Side-chain changes in a nanobody against a Clostridium neonatale transcription factor

The target was a transcription factor from Clostridium neonatale, possibly a single domain of it: MEKVLISRKTLAERWDYDSTRAIIDMEQEGIITRIPEVSSPRYSMEEILRIENLGKKVNPAEVRCRELELLIKEKDRRIAMLEAKLNKVQLALA

The starting nanobody, numbered sequentially along its chain like the target, was: QVQLVESGGGLVQAGGSLRLSCAASGRTSGLTAMGWFRQAPGKEREFVAAIKLSGGSTYYADSVKGRFTISRDNAKNTVYLQMNSLKPEDTAVYYCAAAWVSPHFSLSEESFDYWGQGTQVTVSS

Predicted structure:
């Protein structure tokens, strides 16, 4: 299973911090967890997203956008499948 | 799931000082910033000051820079706004606000997820 990791610098930029010192402080306080298997400082995007979502207000428009994105992905997959079937039919009629 | 409680407001004469306090409780581990906004009668709510809870960077509106100081208590998730050289135009309801970590943080109202009920500051001439 692949993990998506984020560097300390990139996480600081993501959260609009001036430097990585803020990330080090949060790690020392136990707010975020450094990945122990990697020698350079890396953090799980799964944990970062979970932390971000814990305090997020429920915004009906944002929830609807997320639902629509998932629906678009599902419909794109279905379209690709139907296009593949259509191509097989077209070849068979030749 | 974060509660903010302000205190310290009141009536003060121009040139005087007040210190506002705001205590955060509940699930505070994801807070990245706390700060103060104010709303005068008939005006839109405006940013006053904020402090990043990790790293300690401070930010001020131009109208209060040099007069107000934001600080925090490391042990208690409490921030303070020391307001010096108060002017009648500082009269407003002051709201404590807290921001959760987010990829799009800014010093605008939209980035602050939690709000207190407000405390009145009145500066008489």
């Amino acid at each position: 299973m692949e993990k998506v990791l984020i560097s300390r610098k990139t996480l600081a930029e993501r959260w609009d911090y001036d430097s990585t010192r803020a990330i080090i402080d949060m790690e020392q306080e136990g707010i975020i967890t450094r990945i122990p298997e990697v020698s350079s400082p890396r953090y799980s995007m799964e944990e970062i997203l979970r932390i971000e979502n814990l305090g997020k207000k429920v915004n009906p428009a944002e929830v609807r956008c997320r639902e629509l994105e998932l629906l678009i992905k599902e419909k794109d997959r279905r379209i690709a499948m139907l296009e593949a079937k259509l191509n097989k039919v077209q070849l068979a009629l030749a | 799931q974060v509660q903010l409680v302000e205190s310290g407001g009141g009536l003060v004469q121009a040139g005087g000082s007040l210190r506002l306090s705001c205590a955060a409780s509940g699930r505070t581990s994801g807070l990245t910033a706390m700060g103060w906004f104010r709303q005068a009668p008939g005006k839109e709510r405006e940013f006053v000051a904020a402090i990043k809870l990790s790293g300690g960077s401070t930010y001020y509106a131009d109208s209060v820079k040099g007069r107000f100081t934001i600080s925090r208590d490391n042990a208690k998730n409490t921030v303070y706004l020391q307001m010096n050289s108060l002017k009648p135009e500082d009269t407003a309801v002051y709201y404590c606000a807290a921001a959760w970590v987010s990829p799009h943080f800014s010093l605008s109202e939209e980035s602050f997820d939690y709000w207190g009920q407000g405390t009145q500051v009145t500066v008489s001439s």

All structures and binding outcomes here were computed predictions, not laboratory measurements.

The first variant was F105W/Y114I. In the binder's CDR3, Phe105 had rested against target Asp16, and Tyr114 had packed on target Gly55 and hydrogen-bonded to its backbone. The predicted verdict was an impaired binder, so the starting design remained the parent sequence, the best so far. No reliable binding arrangement emerged. Isoleucine cannot make tyrosine's hydrogen bond, which may have contributed.

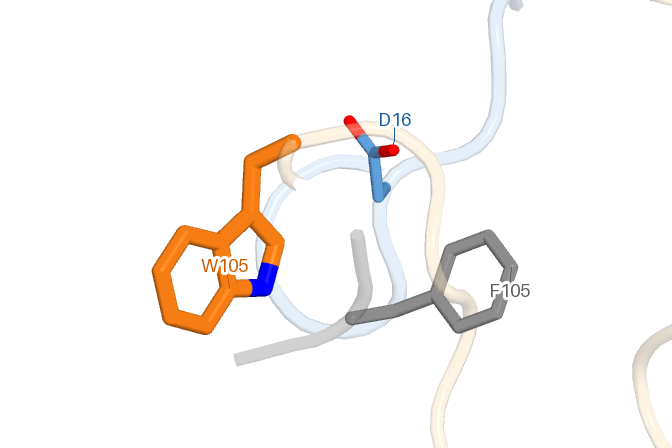
F105W near target Asp16, laid onto the parent's pose, with the old side chain gray, the new one orange and target residues blue. Each close-up shows one of several predicted models, with close polar atoms joined by dashes; the discussion ignores those that don't recur across predictions.

In S57F/S102I/Y114L, binder Tyr114 was changed along with CDR2 Ser57, hydrogen-bonded to target Asp18, and CDR3 Ser102, which grazed target Arg14, Trp15 and Glu52. Following these changes, the binder was predicted to bind more weakly. Its placement was uncertain, perhaps because nonpolar groups had replaced hydroxyls that bonded to the target.

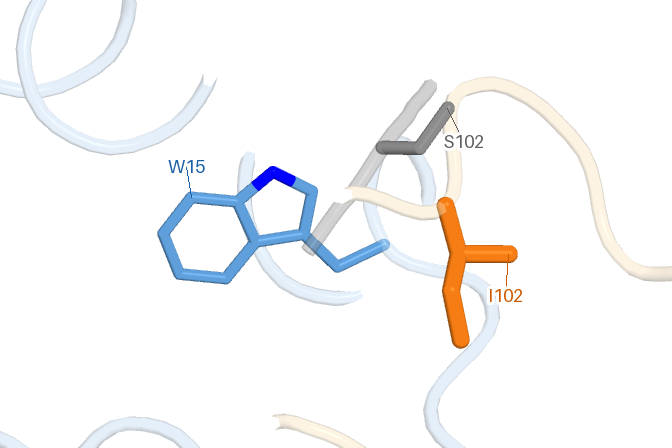
S102I beside target Trp15, laid onto the parent's pose.

S102Y/Y114F enlarged the lightly touching binder Ser102 and removed only the hydroxyl from Tyr114, the partner of target Gly55. Here the changes lowered predicted binding, and no dependable pose was found. A ring alone may not suffice at 114, although the added bulk at 102 could equally have been responsible.

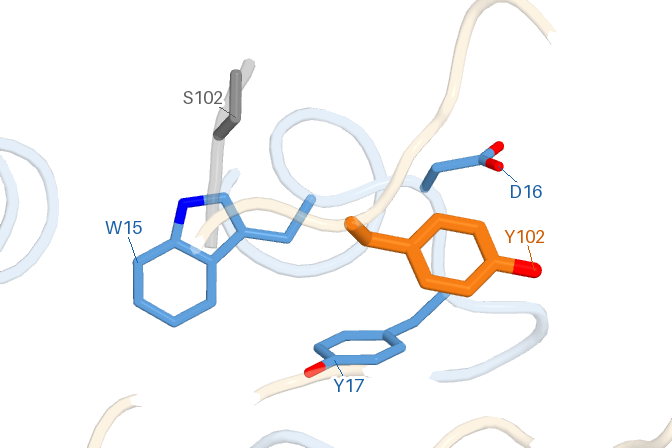
S102Y near target Trp15, Asp16 and Tyr17, laid onto the parent's pose.

K52R/F105V/Y114R revisited binder Phe105 and Tyr114 and added CDR2 Lys52, which lay against target Tyr17 and hydrogen-bonded to the backbone of Trp15 and Asp16. This was likely a setback, with no trustworthy modelled complex. Arginine keeps lysine's charge but has a different bonding geometry. Every variant so far had also lost Tyr114, making that a shared suspect.

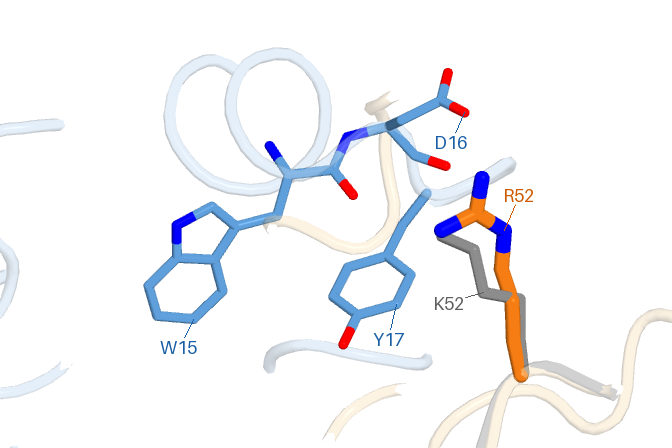
K52R near target Trp15, Asp16 and Tyr17, laid onto the parent's pose.

G55L/S57G/V101Y changed binder Gly55, a CDR2 residue without a steady contact, Ser57, the partner of target Asp18, and CDR3 Val101, which packed on target Trp15 and Glu52. The computed verdict was a poorer binder that could not be placed with confidence. Tyrosine may have been too large for valine's space, and glycine had no hydroxyl to offer Asp18.

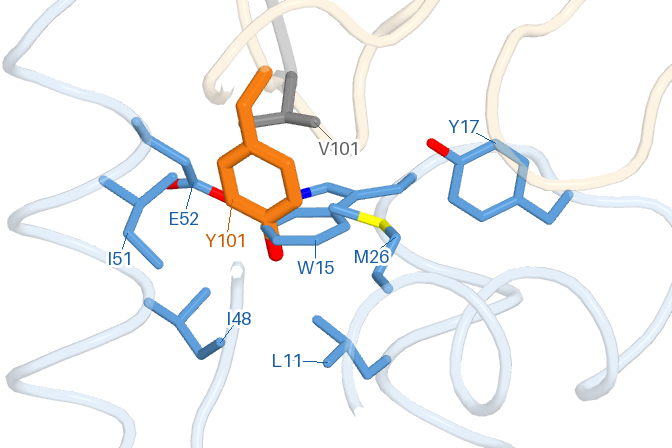
V101Y among target residues including Trp15, Ile51 and Glu52, laid onto the parent's pose.

Next came T32I/W100Y. Binder Thr32 in CDR1 had hydrogen-bonded to target Tyr17, while Trp100 in CDR3 bonded to the backbone of target Ile51 and packed on Glu52, Leu54 and Gly55. After these changes, predicted binding was weaker and the pose unresolved. Tyrosine probably could not reproduce the indole's broad face and well-placed hydrogen-bond donor, and isoleucine lacked threonine's hydroxyl.

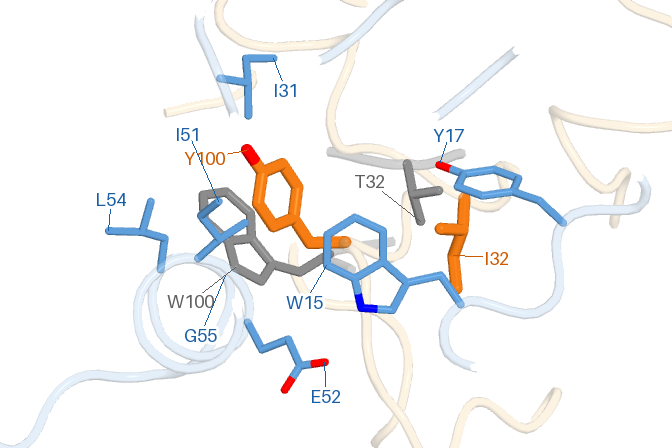
W100Y and T32I with nearby target residues, including Tyr17, Ile51 and Glu52.

T32W/H104Y/D113N replaced binder Thr32, the partner of target Tyr17, and the CDR3 residues His104, which brushed target Arg14, and Asp113, which brushed target Gly55 and Lys57. Here modelled binding fell, again without a credible pose. Tryptophan may have crowded the space beside Tyr17, but its effect could not be separated from the others.

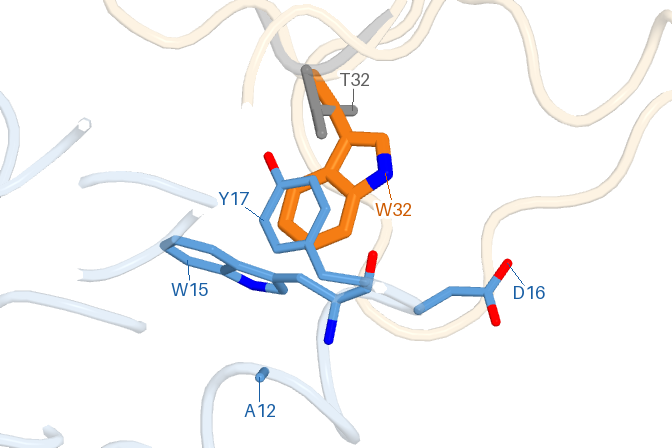
T32W near target Ala12, Trp15, Asp16 and Tyr17, laid onto the parent's pose.

S29L/G30L changed CDR1, where binder Ser29 touched target Ile31 and Gly30 had no lasting contact. The pair was predicted to be a large improvement and became the parent sequence. Leu29 packed on target Glu29 and Ile31, and Leu30 on Trp15, Met26, Ile31 and Ile51. Covering this hydrophobic patch probably explained the gain. The pose also shifted: binder Thr32 and Ser57 lost their hydrogen bonds, while binder Ser54 and Gly55 formed new ones with target Asp18.

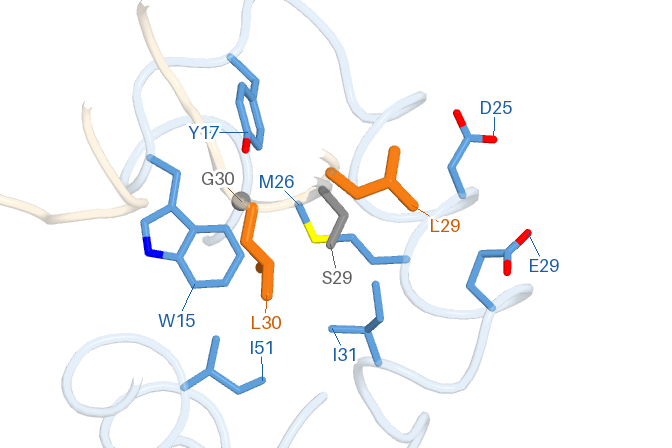
S29L and G30L near target Trp15, Met26, Glu29, Ile31 and Ile51, with the earlier binder laid onto the variant's pose.

On this new parent, S102I/D113T changed binder Ser102, which skimmed target Arg14, Trp15 and Lys56, and Asp113, now in a salt bridge with Lys56. The prediction was an impaired binder. Ile102 still made only glancing contact, and Thr113 merely grazed target Gly55. Losing the charge pair was a plausible cause, despite some new contacts elsewhere.

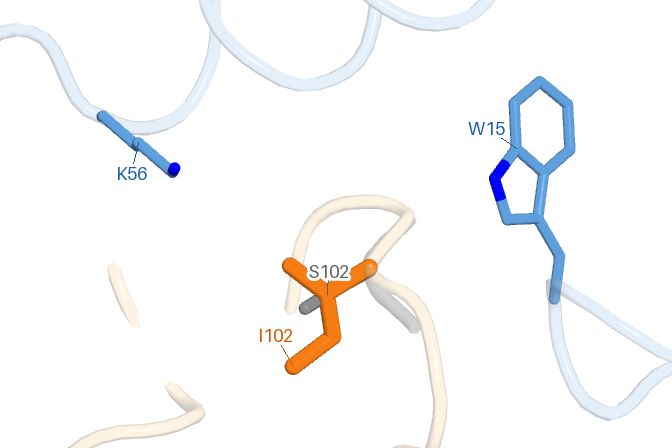
S102I with target Trp15 and Lys56.

G55S/V101P altered binder Gly55, whose backbone bonded to target Asp18, and Val101, which sat against target Trp15. Following these changes, the binder was expected to bind more weakly. Pro101 still packed on Trp15, while Ser55 touched Asp18 without the hydrogen bond. That lost bond, or proline's constraint on CDR3, may have been the cost.

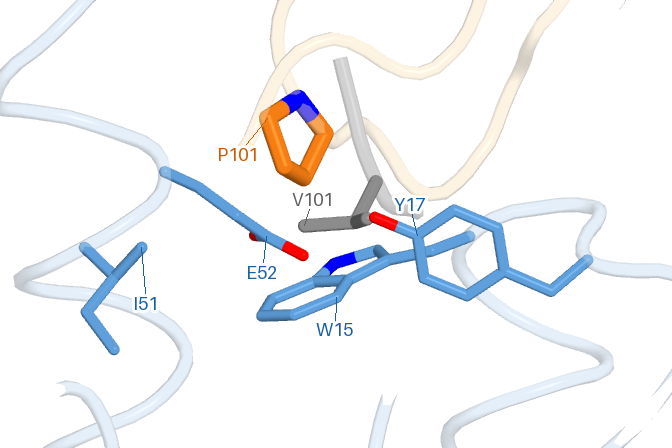
V101P with target Trp15, Tyr17, Ile51 and Glu52.

G55N/W100I/V101S changed the same binder positions plus Trp100, still bonded to the backbone of target Ile51 and packed on Glu52 and Gly55. Here predicted binding dropped sharply, and no convincing complex formed. Isoleucine cannot donate the indole's hydrogen bond, and serine offers target Trp15 little nonpolar surface, so the center of the interface was probably undermined.

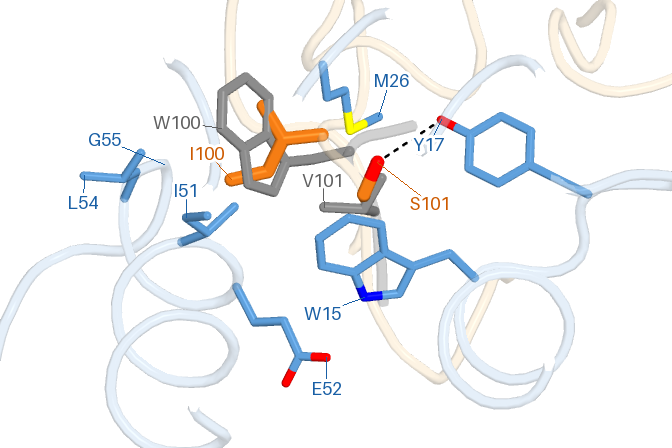
W100I and V101S with target residues including Trp15, Ile51, Glu52 and Gly55.

L31H/E110P replaced binder Leu31 in CDR1, whose backbone bonded to target Tyr17, and Glu110 in CDR3, which had no regular contact. The model rated this a likely setback. His31 only brushed Tyr17, Pro110 stayed off the target, and binder Thr32 lost its packing on Tyr17. However, binder Thr32 gained a hydrogen bond and Lys52 a salt bridge, so the contacts gave no clear explanation.

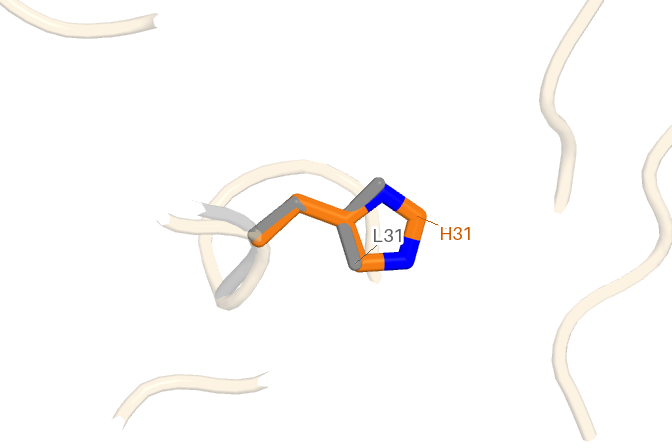
L31H, with no target residue close enough to be drawn.

L30E/L31I/S111D changed binder Leu30, on the hydrophobic patch around target Met26, Leu31, bonded to target Tyr17, and CDR3 Ser111, which grazed target Lys56. The predicted verdict was a severely impaired binder with no reliable pose. Burying a carboxylate among nonpolar side chains is costly, making Glu30 the likeliest cause.

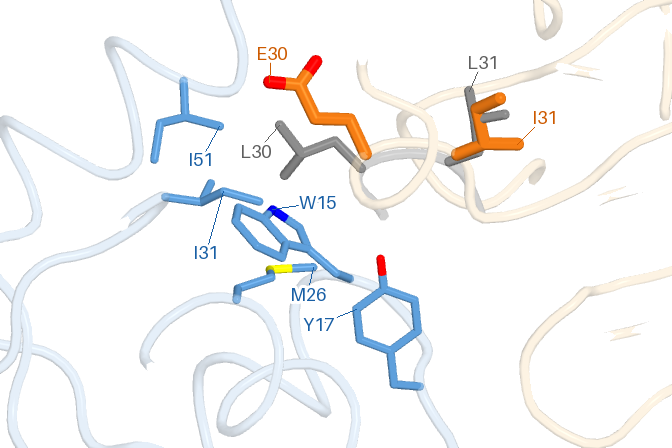
L30E and L31I near target Trp15, Tyr17, Met26, Ile31 and Ile51, laid onto the parent's pose.

L29S/A99D/S108G restored serine where binder Leu29 had packed on target Glu29 and Ile31, and changed CDR3 Ala99 and Ser108, neither in steady contact. Afterward, the binder was predicted to bind more weakly. Ser29 only skimmed its neighbors, Asp99 scarcely reached target Lys56, and Gly108 remained out of contact. This suggested that Leu29 added useful packing, although the pose survived without it.

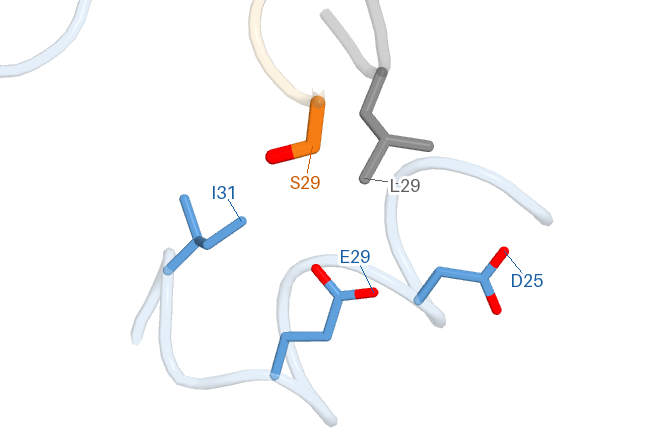
L29S with target Asp25, Glu29 and Ile31.

In L31F/S102W/F105Q, the binder residues replaced were Leu31, bonded through its backbone to target Tyr17, Ser102, lightly touching target Arg14, Trp15 and Lys56, and Phe105, which by now had no steady contact. Here the changes raised predicted binding, and the variant became the parent sequence. Trp102 packed on target Glu52, Lys56 and Arg66, whose long side chains can lie along an indole. Gln105 hydrogen-bonded to Lys56 and, through its backbone, to Asp16, while binder His104 gained a backbone bond with target Arg14. Phe31 hardly touched Tyr17, and binder Lys52 and Gly55 lost polar contacts with target Asp16 and Asp18. The gain therefore probably came from CDR3, though no change was tested alone.

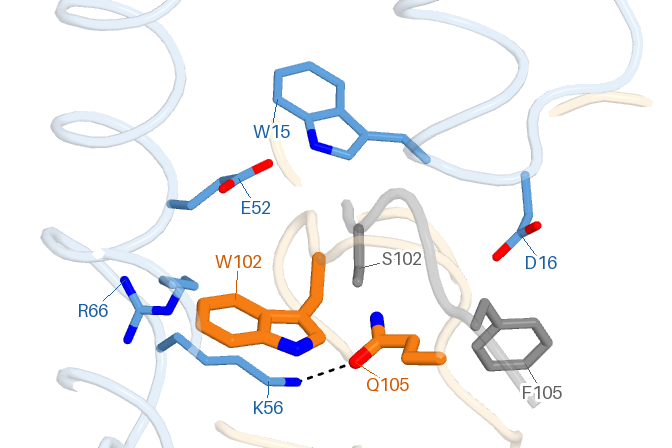
S102W and F105Q with target Trp15, Asp16, Glu52, Lys56 and Arg66.

L29F/W100Y/H104R changed binder Leu29, packed on target Asp25, Glu29 and Ile31, Trp100, bonded to target Ile51 and now also against Lys56, and His104, hydrogen-bonded to target Arg14 and Asp16. This was predicted to be a major setback, leaving the pose undetermined. Tyrosine again seemed a poor substitute at 100, and Arg104 may have been repelled by target Arg14.

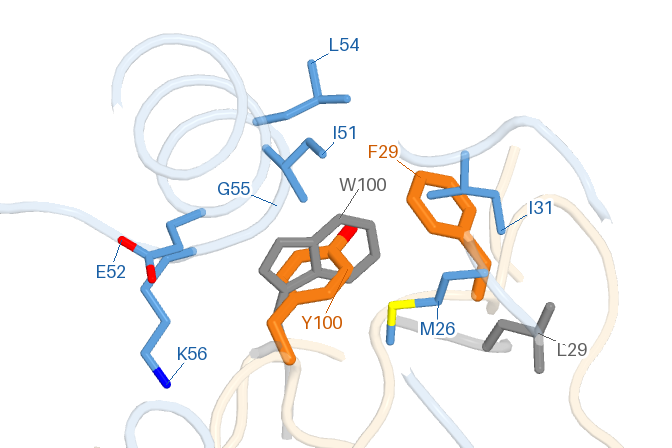
W100Y and L29F near target Met26, Ile31, Ile51, Glu52 and Lys56, laid onto the parent's pose.

L30N/W100L replaced binder Leu30, against target Met26, Ile31 and Ile51, and Trp100, against target Ile51, Glu52, Gly55 and Lys56. The computed verdict was a greatly weakened binder without a dependable placement. Asparagine is about leucine's size but polar, and leucine lacks tryptophan's reach and hydrogen-bond donor, so both anchors were probably compromised.

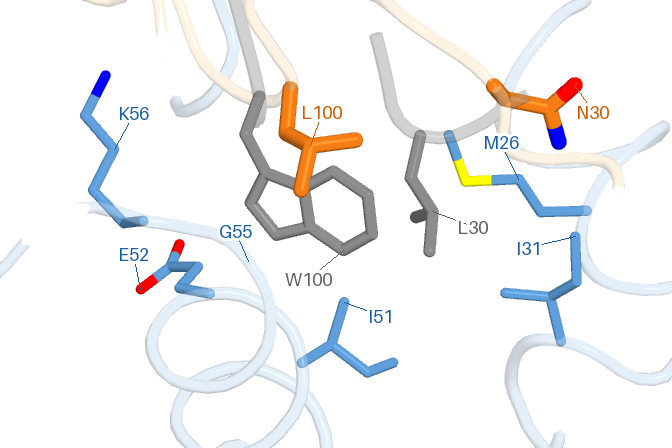
W100L and L30N near target Met26, Ile31, Ile51, Glu52, Gly55 and Lys56, laid onto the parent's pose.

V101P/Q105P changed binder Val101, on target Trp15, and Gln105, bonded to target Asp16 and Lys56. Following these changes, the binder was predicted to bind far more weakly. Both prolines packed on Trp15 and Pro105 also touched Asp16, but Gln105's hydrogen bonds vanished. Binder His104 lost its backbone bond to Asp16 and its packing on Arg14, and Trp100 left Lys56. Proline has no backbone NH and restricts the chain, which probably disrupted this network.

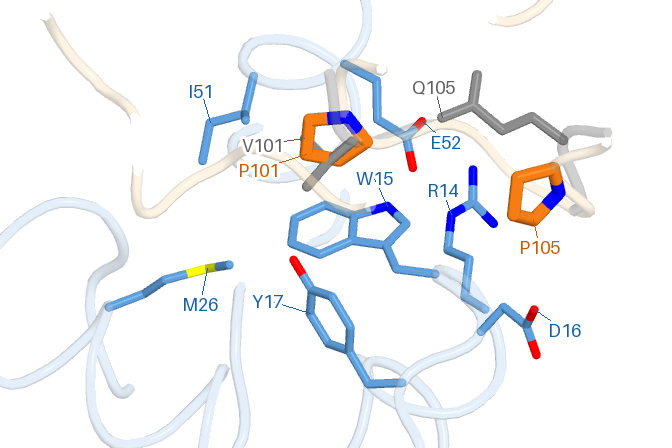
V101P and Q105P with target residues including Arg14, Trp15, Asp16 and Glu52.

The best design overall carried S29L/G30L/L31F/S102W/F105Q. It was predicted to bind far better than the starting nanobody, with moderate confidence in the modelled interface. Its sequence was: QVQLVESGGGLVQAGGSLRLSCAASGRTLLFTAMGWFRQAPGKEREFVAAIKLSGGSTYYADSVKGRFTISRDNAKNTVYLQMNSLKPEDTAVYYCAAAWVWPHQSLSEESFDYWGQGTQVTVSS

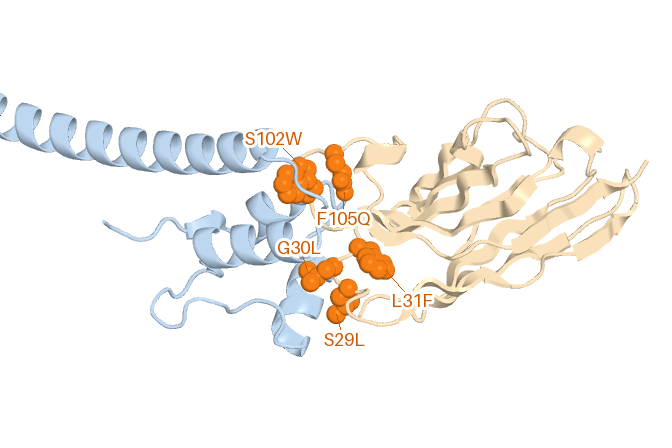
The final complex, with the target pale blue, the binder pale orange and the side chains that differ from the start as orange spheres.

The predictions favored leucines at binder positions 29 and 30, covering the target patch around Met26, Ile31 and Ile51. In CDR3 they favored Trp100 bonded to the backbone of target Ile51, a compact nonpolar Val101 on target Trp15, and Trp102 across target Glu52, Lys56 and Arg66. Around this packing, they favored polar partners: binder His104 and Gln105 for target Arg14, Asp16 and Lys56, an acidic Asp113 for Lys56, and Tyr114 for the backbone of target Gly55.

They disfavored polar or charged residues at binder position 30, smaller substitutes for Trp100, prolines at 101 and 105, and removal of Asp113's charge or Tyr114's hydroxyl. Since every variant combined changes, each of these preferences remains an inference.